Interviewer: The target is a helix-turn-helix domain-containing protein from Planctomycetia, and the binder is a nanobody.
Target sequence: MNAIPRPDAASTGLEPPLSIDDLAAALACSRRLVERMRAAGKMPPPDLRVGKMPRWKRSTLVRWIAEGGGS
Starting nanobody sequence: QVQLVESGGGLVQPGGSLRLSCAASGFTISTYVMAWFRQAPGKEREGVSWLVSRFDVATYVDSVKDRFTISRHNANNTVYLQMNMLKPEDTAIYYCAALYRPINYGREENYDYWGQGTQVTVSS

Folding the sequences together gives this model.
Amino acid sequence: MNAIPRPDAASTGLEPPLSIDDLAAALACSRRLVERMRAAGKMPPPDLRVGKMPRWKRSTLVRWIAEGGGS
Amino acid sequence: QVQLVESGGGLVQPGGSLRLSCAASGFTISTYVMAWFRQAPGKEREGVSWLVSRFDVATYVDSVKDRFTISRHNANNTVYLQMNMLKPEDTAIYYCAALYRPINYGREENYDYWGQGTQVTVSS
């Protein structure tokens, strides 16, 4: 049953964390909208940074957007 | 035209298994959140499982974790819900639903497309 990750959004160490551009693509929205959500405090804090660039784990984002994320 | 058609429901004894299918036409399931919701008699419809394709993650409500598995077959544009260790409280009409933009994917009011539902009855 590995084609669908059954588990938990917590399989964090195996998937690369998402950049802002990756997040915009995953949400099917513009980067600008993601930046507005972030500035409005509607996003979780990044899980890590690569240099100055924020990154989020897929598990963090999936939990965030299930209900009440980004509105 | 978009269509979601559920099948695989039926009557099963507690502890039994069923596999639900949701055949989609008019769009490609791999770019949508595909979800199963259910509505038990006298209750509000509730989410059961989600395949959040753009994040490549499957999620479940706590009451079905480790018993239900959502999966898909892109070649036949079909989503499945494997239901094991069924309990009487799993009795409900099960609906397949699809959502393009994954924001608030847990909220049923955001879903773009719905099937007509398939009845699952777990009788004692």
């Amino acid at each position: 049953m590995n084609a669908i990750p059954r588990p938990d959004a917590a399989s964090t160490g195996l998937e690369p964390p998402l950049s802002i551009d990756d997040l915009a693509a995953a949400l099917a929205c513009s980067r600008r909208l993601v930046e507005r959500m972030r500035a409005a405090g509607k996003m979780p804090p990044p899980d890590l940074r690569v240099g100055k660039m924020p990154r989020w784990k897929r598990s963090t984002l999936v939990r965030w957007i299930a209900e009440g994320g980004g509105s | 035209q978009v269509q979601l058609v559920e099948s695989g429901g039926g009557l099963v004894q507690p502890g039994g298994s069923l596999r639900l299918s949701c055949a989609a036409s008019g769009f490609t399931i791999s770019t949508y959140v595909m979800a199963w919701f259910r509505q038990a008699p006298g209750k509000e419809r509730e989410g059961v499982s989600w395949l959040v394709s753009r994040f490549d993650v499957a999620t479940y409500v706590d009451s079905v974790k480790d018993r239900f598995t959502i999966s898909r077959h892109n070649a036949n544009n079909t989503v499945y819900l494997q239901m094991n260790m069924l309990k009487p409280e799993d009795t409900a009409i099960y609906y397949c639903a699809a959502l393009y933009r994954p924001i608030n994917y847990g909220r049923e009011e955001n879903y773009d497309y719905w099937g007509q539902g398939t009845q699952v009855t777990v009788s004692s």

Designer: Everything said here about binding, structures and outcomes alike, is computed, not measured.

Interviewer: The first candidate is F55L/P102G. Counting straight along the chain, F55 sits in CDR2 and P102 in CDR3. Is it correct to say that this variant is predicted to outperform the starting design?

Designer: Incorrect; it is predicted to underperform, so the start remains the parent sequence. Neither design settles into a trustworthy pose, so no contacts can be read. Both swaps do remove bulk, and glycine adds flexibility, which may contribute.

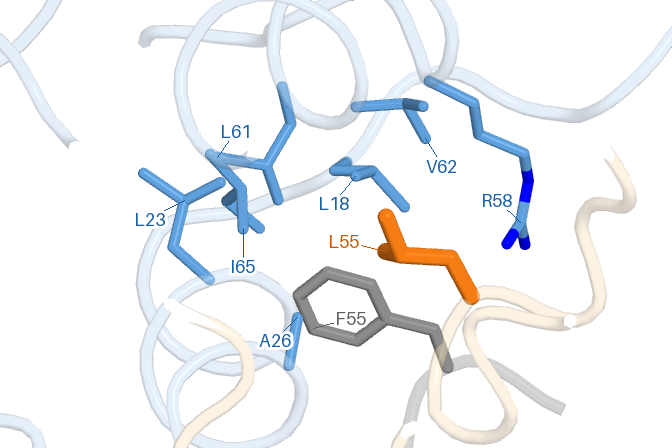
The F55L swap, old side chain gray and new one orange, near the target's A26, L61, V62 and I65 in blue. Throughout, dashed lines are the polar contacts of just the one model drawn; some don't hold up in repeat predictions, and the text doesn't count them.

Interviewer: Next is P102I/I103M, two neighbors in CDR3 whose starting contacts are unknown. Is predicted binding gained or reduced?

Designer: Gained, and this candidate becomes the parent sequence. The model now commits to a pose: I102 rests on the target's L27 and I65, while M103 reaches L27, C29, L33, V34, M37 and W64. The likely reason is that two greasy side chains meet a greasy surface, though the swaps can't be credited separately.

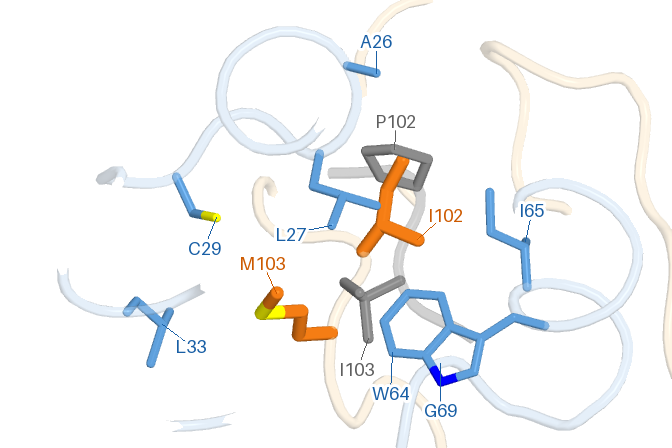
P102I and I103M beside the target's L27, C29, L33, W64 and I65.

Interviewer: Now V52I/Y105L. In CDR2, V52 touches the target's I65. In CDR3, Y105 covers I65 and G68, and its side chain hydrogen-bonds to the backbone of I65. My colleague thinks this variant binds more poorly than the parent sequence. Is that so?

Designer: Your colleague is right, by prediction, and the parent sequence stays. The pose is no longer reliable. Leucine can't form a side-chain hydrogen bond as tyrosine does, which probably hurts, but V52I changes at the same time.

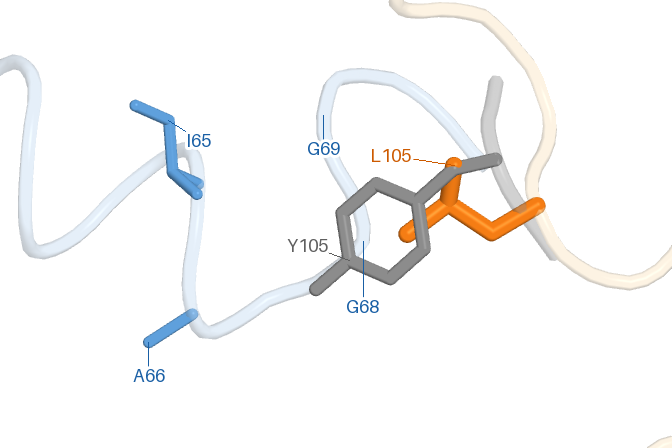
Y105L laid onto the earlier design's pose, near the target's I65, A66, G68 and G69.

Interviewer: Y100Q/R107Y stays within CDR3. Y100 lies against the target's A28; R107 touches S71 but sits close to K42, which carries the same charge. Is the effect on predicted affinity positive, negative or null?

Designer: Null, so the parent sequence stays. Q100 makes no steady contact, while Y107 keeps S71 and removes the like charge near K42. Elsewhere, R54 gains a hydrogen bond to the backbone of A25 and N104 loses its packing against S71. Perhaps these small changes offset one another.

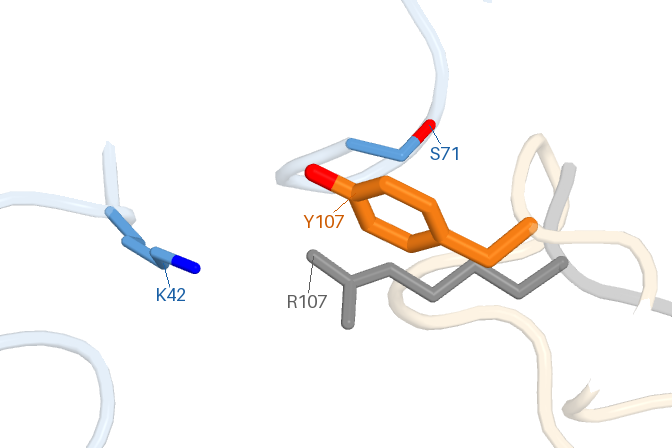
R107Y beside the target's K42 and S71.

Interviewer: Y100E/Y105H revisits two of those tyrosines, Y100 on the target's A28 and Y105 on I65 and G68. Is it correct to say this variant is predicted to outperform the parent sequence?

Designer: Incorrect; performance is predicted to be on par, and nothing is carried forward. E100 loses steady contact, but H105 keeps its packing and its side-chain hydrogen bond to the backbone of I65, and adds a backbone-to-backbone bond with G68. Histidine, also aromatic and polar, seems a fair stand-in for tyrosine.

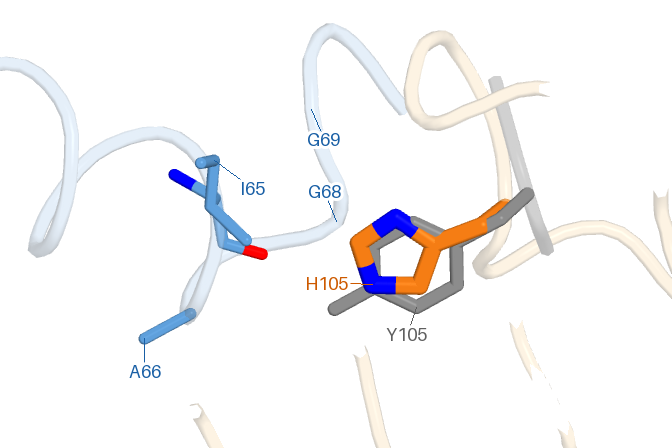
Y105H beside the target's I65, A66, G68 and G69.

Interviewer: With I102F/N104T, I102 starts on the target's L27 and I65. N104 touches S71, bonds to its backbone through the side chain, and pairs backbone to backbone with G69. Is predicted binding gained or reduced?

Designer: Reduced, so the parent sequence stays. No dependable pose remains to show new contacts. Phenylalanine is bulkier than isoleucine and threonine lacks asparagine's amide; either could matter, and this pair can't say which.

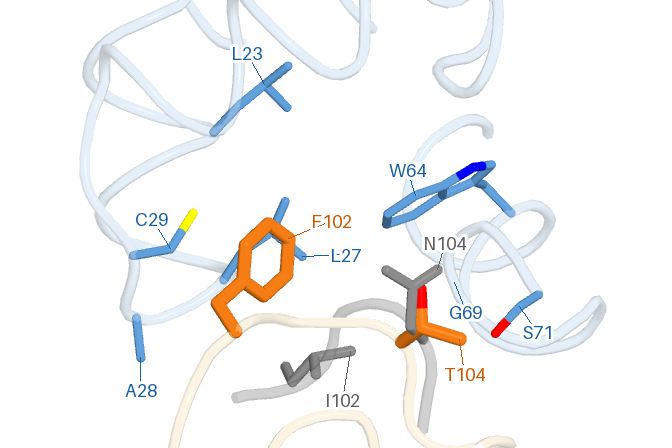
I102F and N104T laid onto the earlier design's pose, near the target's L27, A28, G69 and S71.

Interviewer: Y100F/N104H changes the tyrosine on the target's A28 and, again, the asparagine at G69 and S71. My colleague expects poorer binding than the parent sequence. Do you agree?

Designer: Yes, the prediction is plainly poorer, and the parent sequence stays. The pose is lost, and the earlier contacts don't explain why such a modest pair of swaps should cost so much.

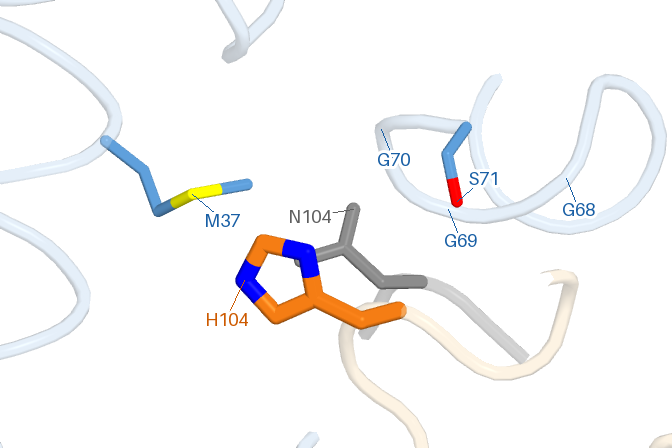
N104H laid onto the earlier design's pose, near the target's M37, G69, G70 and S71.

Interviewer: R54Q/I102Q spans both loops. R54, in CDR2, only grazes the target's A25, A26 and A28, while I102 covers L27 and I65. Is the effect on predicted affinity positive, negative or null?

Designer: Strongly negative; the parent sequence stays. The pose can't be trusted, but a polar glutamine facing greasy L27 and I65 is a likely problem. The loss of positive charge at 54 may add to it.

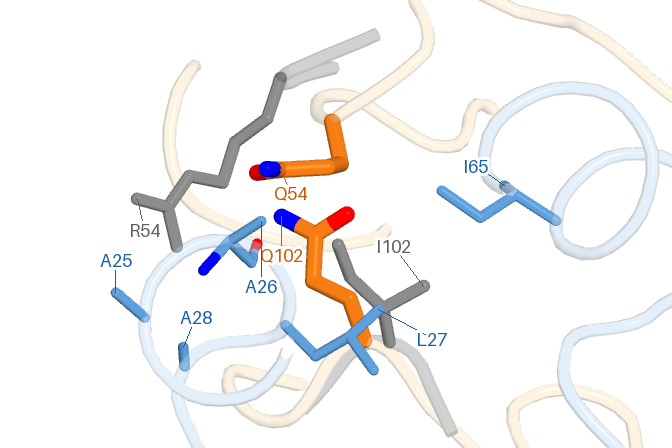
R54Q and I102Q laid onto the earlier design's pose, near the target's A25, A26, L27 and I65.

Interviewer: In V57A/Y105D, V57 of CDR2 packs against the target's I65 and A66, and Y105 has its usual place on I65 and G68. Is it correct to say the variant is predicted to outperform the parent sequence?

Designer: Incorrect; it is predicted to fall far short, and the parent sequence stays. No firm pose survives. Aspartate swaps an aromatic ring for a small negative charge, and alanine trims valine's greasy surface, so both probably cost contact.

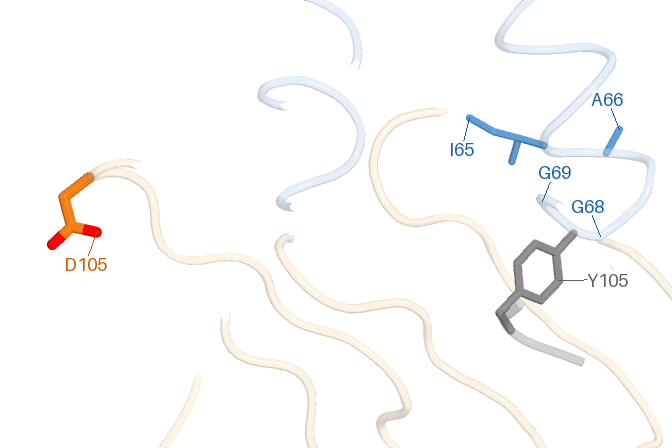
Y105D laid onto the earlier design's pose, near the target's I65, A66, G68 and G69.

Interviewer: V52L/F55Y stays in CDR2. V52 touches the target's I65, and F55 covers A26, L61 and I65. Is predicted binding gained or reduced?

Designer: Sharply reduced, so the parent sequence stays, again with no reliable pose for the variant. Tyrosine's hydroxyl may be unwelcome among those greasy neighbors, but V52L could equally be to blame.

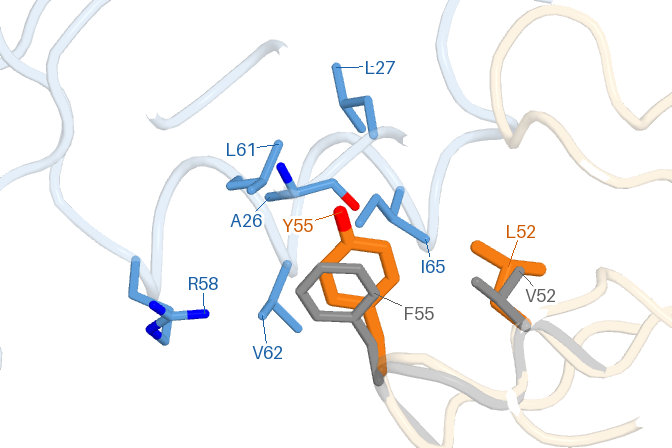
V52L and F55Y laid onto the earlier design's pose, near the target's A26, L61, V62 and I65.

Interviewer: Then N104M/G106R in CDR3. N104 holds the target's G69 and S71 as before, and G106 makes only slight contact with S71. Does this variant bind more poorly than the parent sequence, as my colleague thinks?

Designer: No, it is predicted to bind far more strongly, and it becomes the parent sequence. M104 spreads over M37, G70 and S71 and pairs backbone to backbone with G68 and G69. R106 packs on G68, its side chain bonding to the backbone of A66 and E67. Elsewhere, R101 now packs on C29 and L33, and R54 bonds to the backbone of A25, though M103 leaves L27. Longer side chains probably fill more of the surface, but the two swaps arrive together.

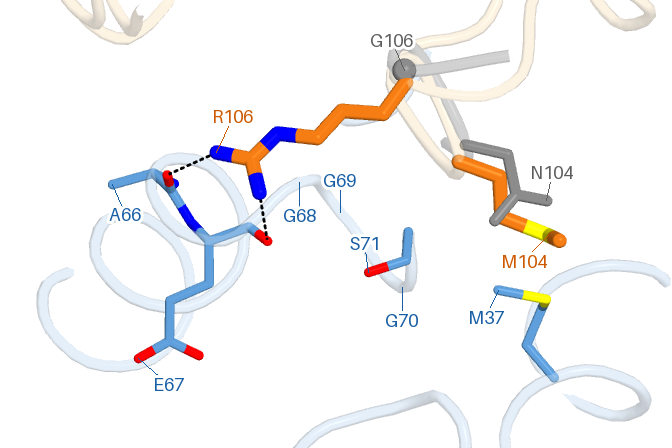
N104M and G106R beside the target's M37, A66, E67, G68, G70 and S71.

Interviewer: T59K/Y105T follows. T59, in CDR2, packs on the target's A66. Y105 now bonds through its side chain to the backbone of both I65 and G68, besides packing on them and pairing with G68's backbone. Is the predicted effect positive, negative or null?

Designer: Negative, by a large margin; the parent sequence stays. The pose falls apart. Threonine keeps a hydroxyl but loses the aromatic ring, a plausible cause, though T59K is not cleared.

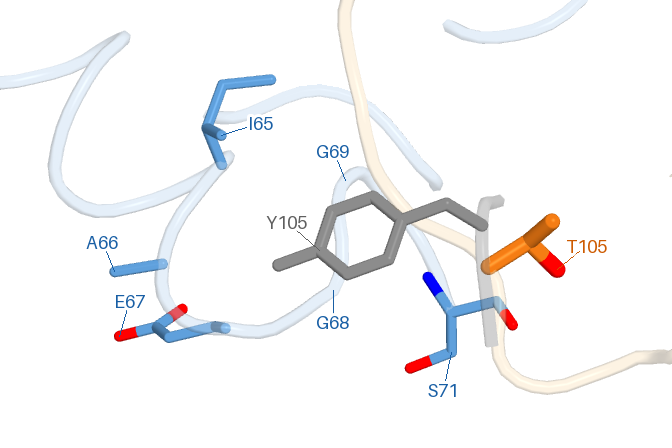
Y105T laid onto the earlier design's pose, near the target's I65, A66, E67 and G68.

Interviewer: M104S/Y105V changes two neighbors: M104 on the target's M37, G70 and S71, and Y105 on I65 and G68. Is this variant predicted to outperform the parent sequence?

Designer: Incorrect; it is predicted to do far worse, and the parent sequence stays. There is no credible pose. Both replacements are much smaller, so lost contact area is the likely reason.

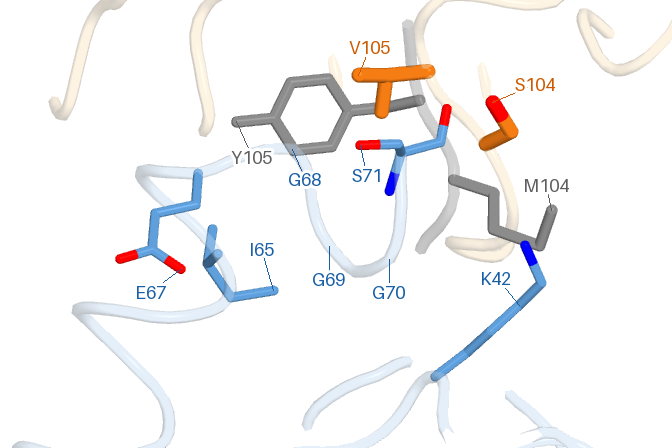
M104S and Y105V laid onto the earlier design's pose, near the target's I65, G68, G70 and S71.

Interviewer: R54F/V57I returns to CDR2. R54's side chain bonds to the backbone of the target's A25 and A26, and V57 packs on I65 and A66. Is predicted binding gained or reduced?

Designer: Greatly reduced, so the parent sequence stays. Here the pose holds: I57 keeps its contacts and adds V62, while F54 finds no steady partner. Phenylalanine can't replace arginine's side-chain hydrogen bonds, which probably outweighs the extra packing.

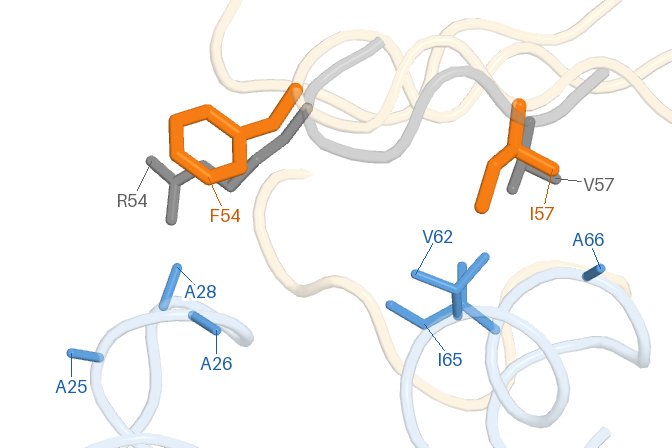
R54F and V57I beside the target's A25, A26, V62, I65 and A66.

Interviewer: R101L/M104V takes R101 off the target's C29 and L33, and M104 off M37, G70 and S71. My colleague predicts poorer binding than the parent sequence. Your view?

Designer: Your colleague is right; the predicted loss is large, and the parent sequence stays. The pose is not dependable. Both new side chains are shorter, which may leave the surface less covered.

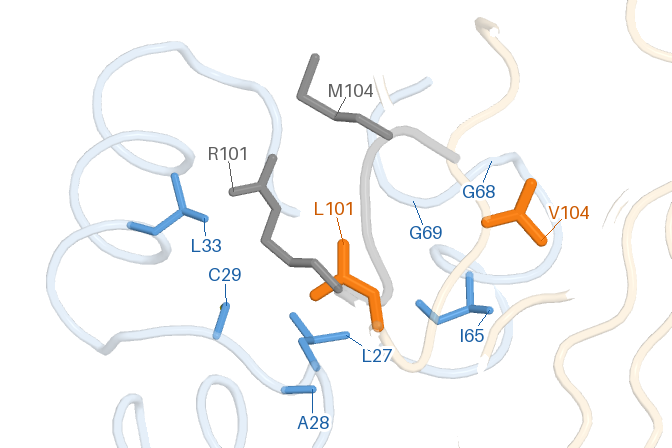
R101L and M104V laid onto the earlier design's pose, near the target's C29, L33, G68 and G69.

Interviewer: I102F/R106Q tries phenylalanine again. I102 packs on the target's L27 and pairs with its backbone; R106 packs on G68 and bonds to the backbone of A66 and E67. Is the predicted effect positive, negative or null?

Designer: Negative, plainly, so the parent sequence stays. F102 keeps both L27 contacts and adds A28, and M103 regains L27. Q106 keeps G68 but loses its hydrogen bonds to A66 and E67, probably because glutamine is shorter and uncharged.

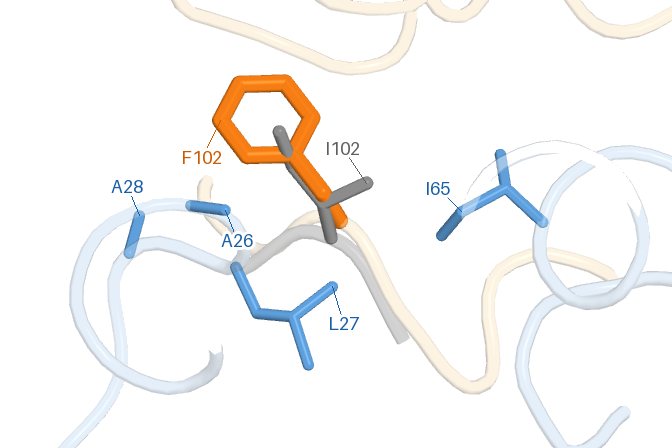
I102F beside the target's A26, L27, A28 and I65.

Interviewer: R101F/R107N removes two arginines, R101 on the target's C29 and L33, and R107 on S71 near K42. Is it correct to say it is predicted to outperform the parent sequence?

Designer: Incorrect; it is predicted to be far worse, and the parent sequence stays. The pose is lost, and the old contacts alone don't explain the size of the drop.

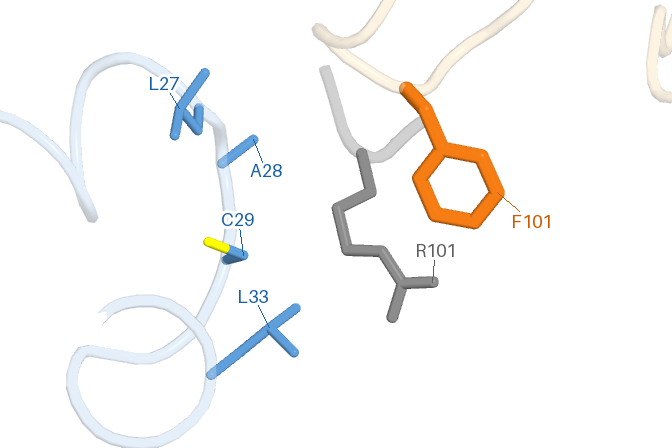
R101F near the target's L27, A28, C29 and L33.

Interviewer: V52I/R54K makes two conservative swaps in CDR2. V52 touches the target's I65, and R54's side chain bonds to the backbone of A25 and A26. Is predicted binding gained or reduced?

Designer: Gained, and this candidate becomes the parent sequence. I52 keeps I65; K54 keeps both hydrogen bonds and also packs on A26, while V57 lets go of I65. Keeping the positive charge at 54 probably helps, though the swaps aren't separated.

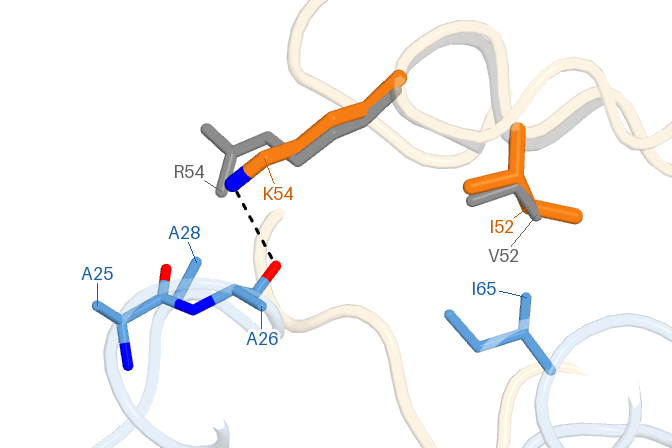
V52I and R54K beside the target's A25, A26, A28 and I65.

Interviewer: Which design stands as the overall best?

Designer: That last one, predicted to bind far better than the start, with a confidently modelled interface.
Final nanobody sequence: QVQLVESGGGLVQPGGSLRLSCAASGFTISTYVMAWFRQAPGKEREGVSWLISKFDVATYVDSVKDRFTISRHNANNTVYLQMNMLKPEDTAIYYCAALYRIMMYRREENYDYWGQGTQVTVSS

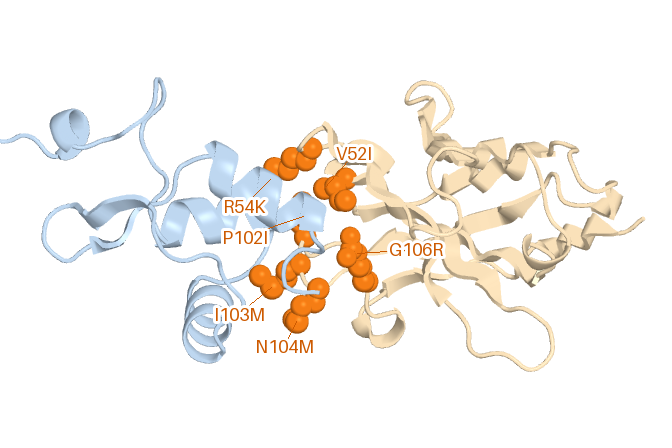
The whole final complex, target pale blue and binder pale orange, with side chains that differ from the start as orange spheres.

Interviewer: So what does this target want from a binder?

Designer: The predictions favor a greasy center with polar anchors around it. In CDR3, positions 102 and 103 want greasy side chains for the target's L27, L33, M37 and W64; isoleucine and methionine serve, while every candidate with glycine, phenylalanine or glutamine at 102 loses ground. Position 104 favors long, flexible methionine over small or branched residues. Position 105 wants an aromatic ring that can also hydrogen-bond: tyrosine, perhaps histidine, but not leucine, valine, threonine or aspartate. Arginine suits 106, reaching the backbone near A66 and E67, and seems worth keeping at 101. Position 100 looks tolerant, and 107 may be.

In CDR2, keep F55 and a positive charge at 54, where lysine or arginine can hold the backbone of A25 and A26. Isoleucine is acceptable at 52, and valine is the safe choice at 57.

Avoid shrinking the greasy contacts or placing a negative charge at 105. Since the swaps came in pairs, each of these single-position lessons remains provisional.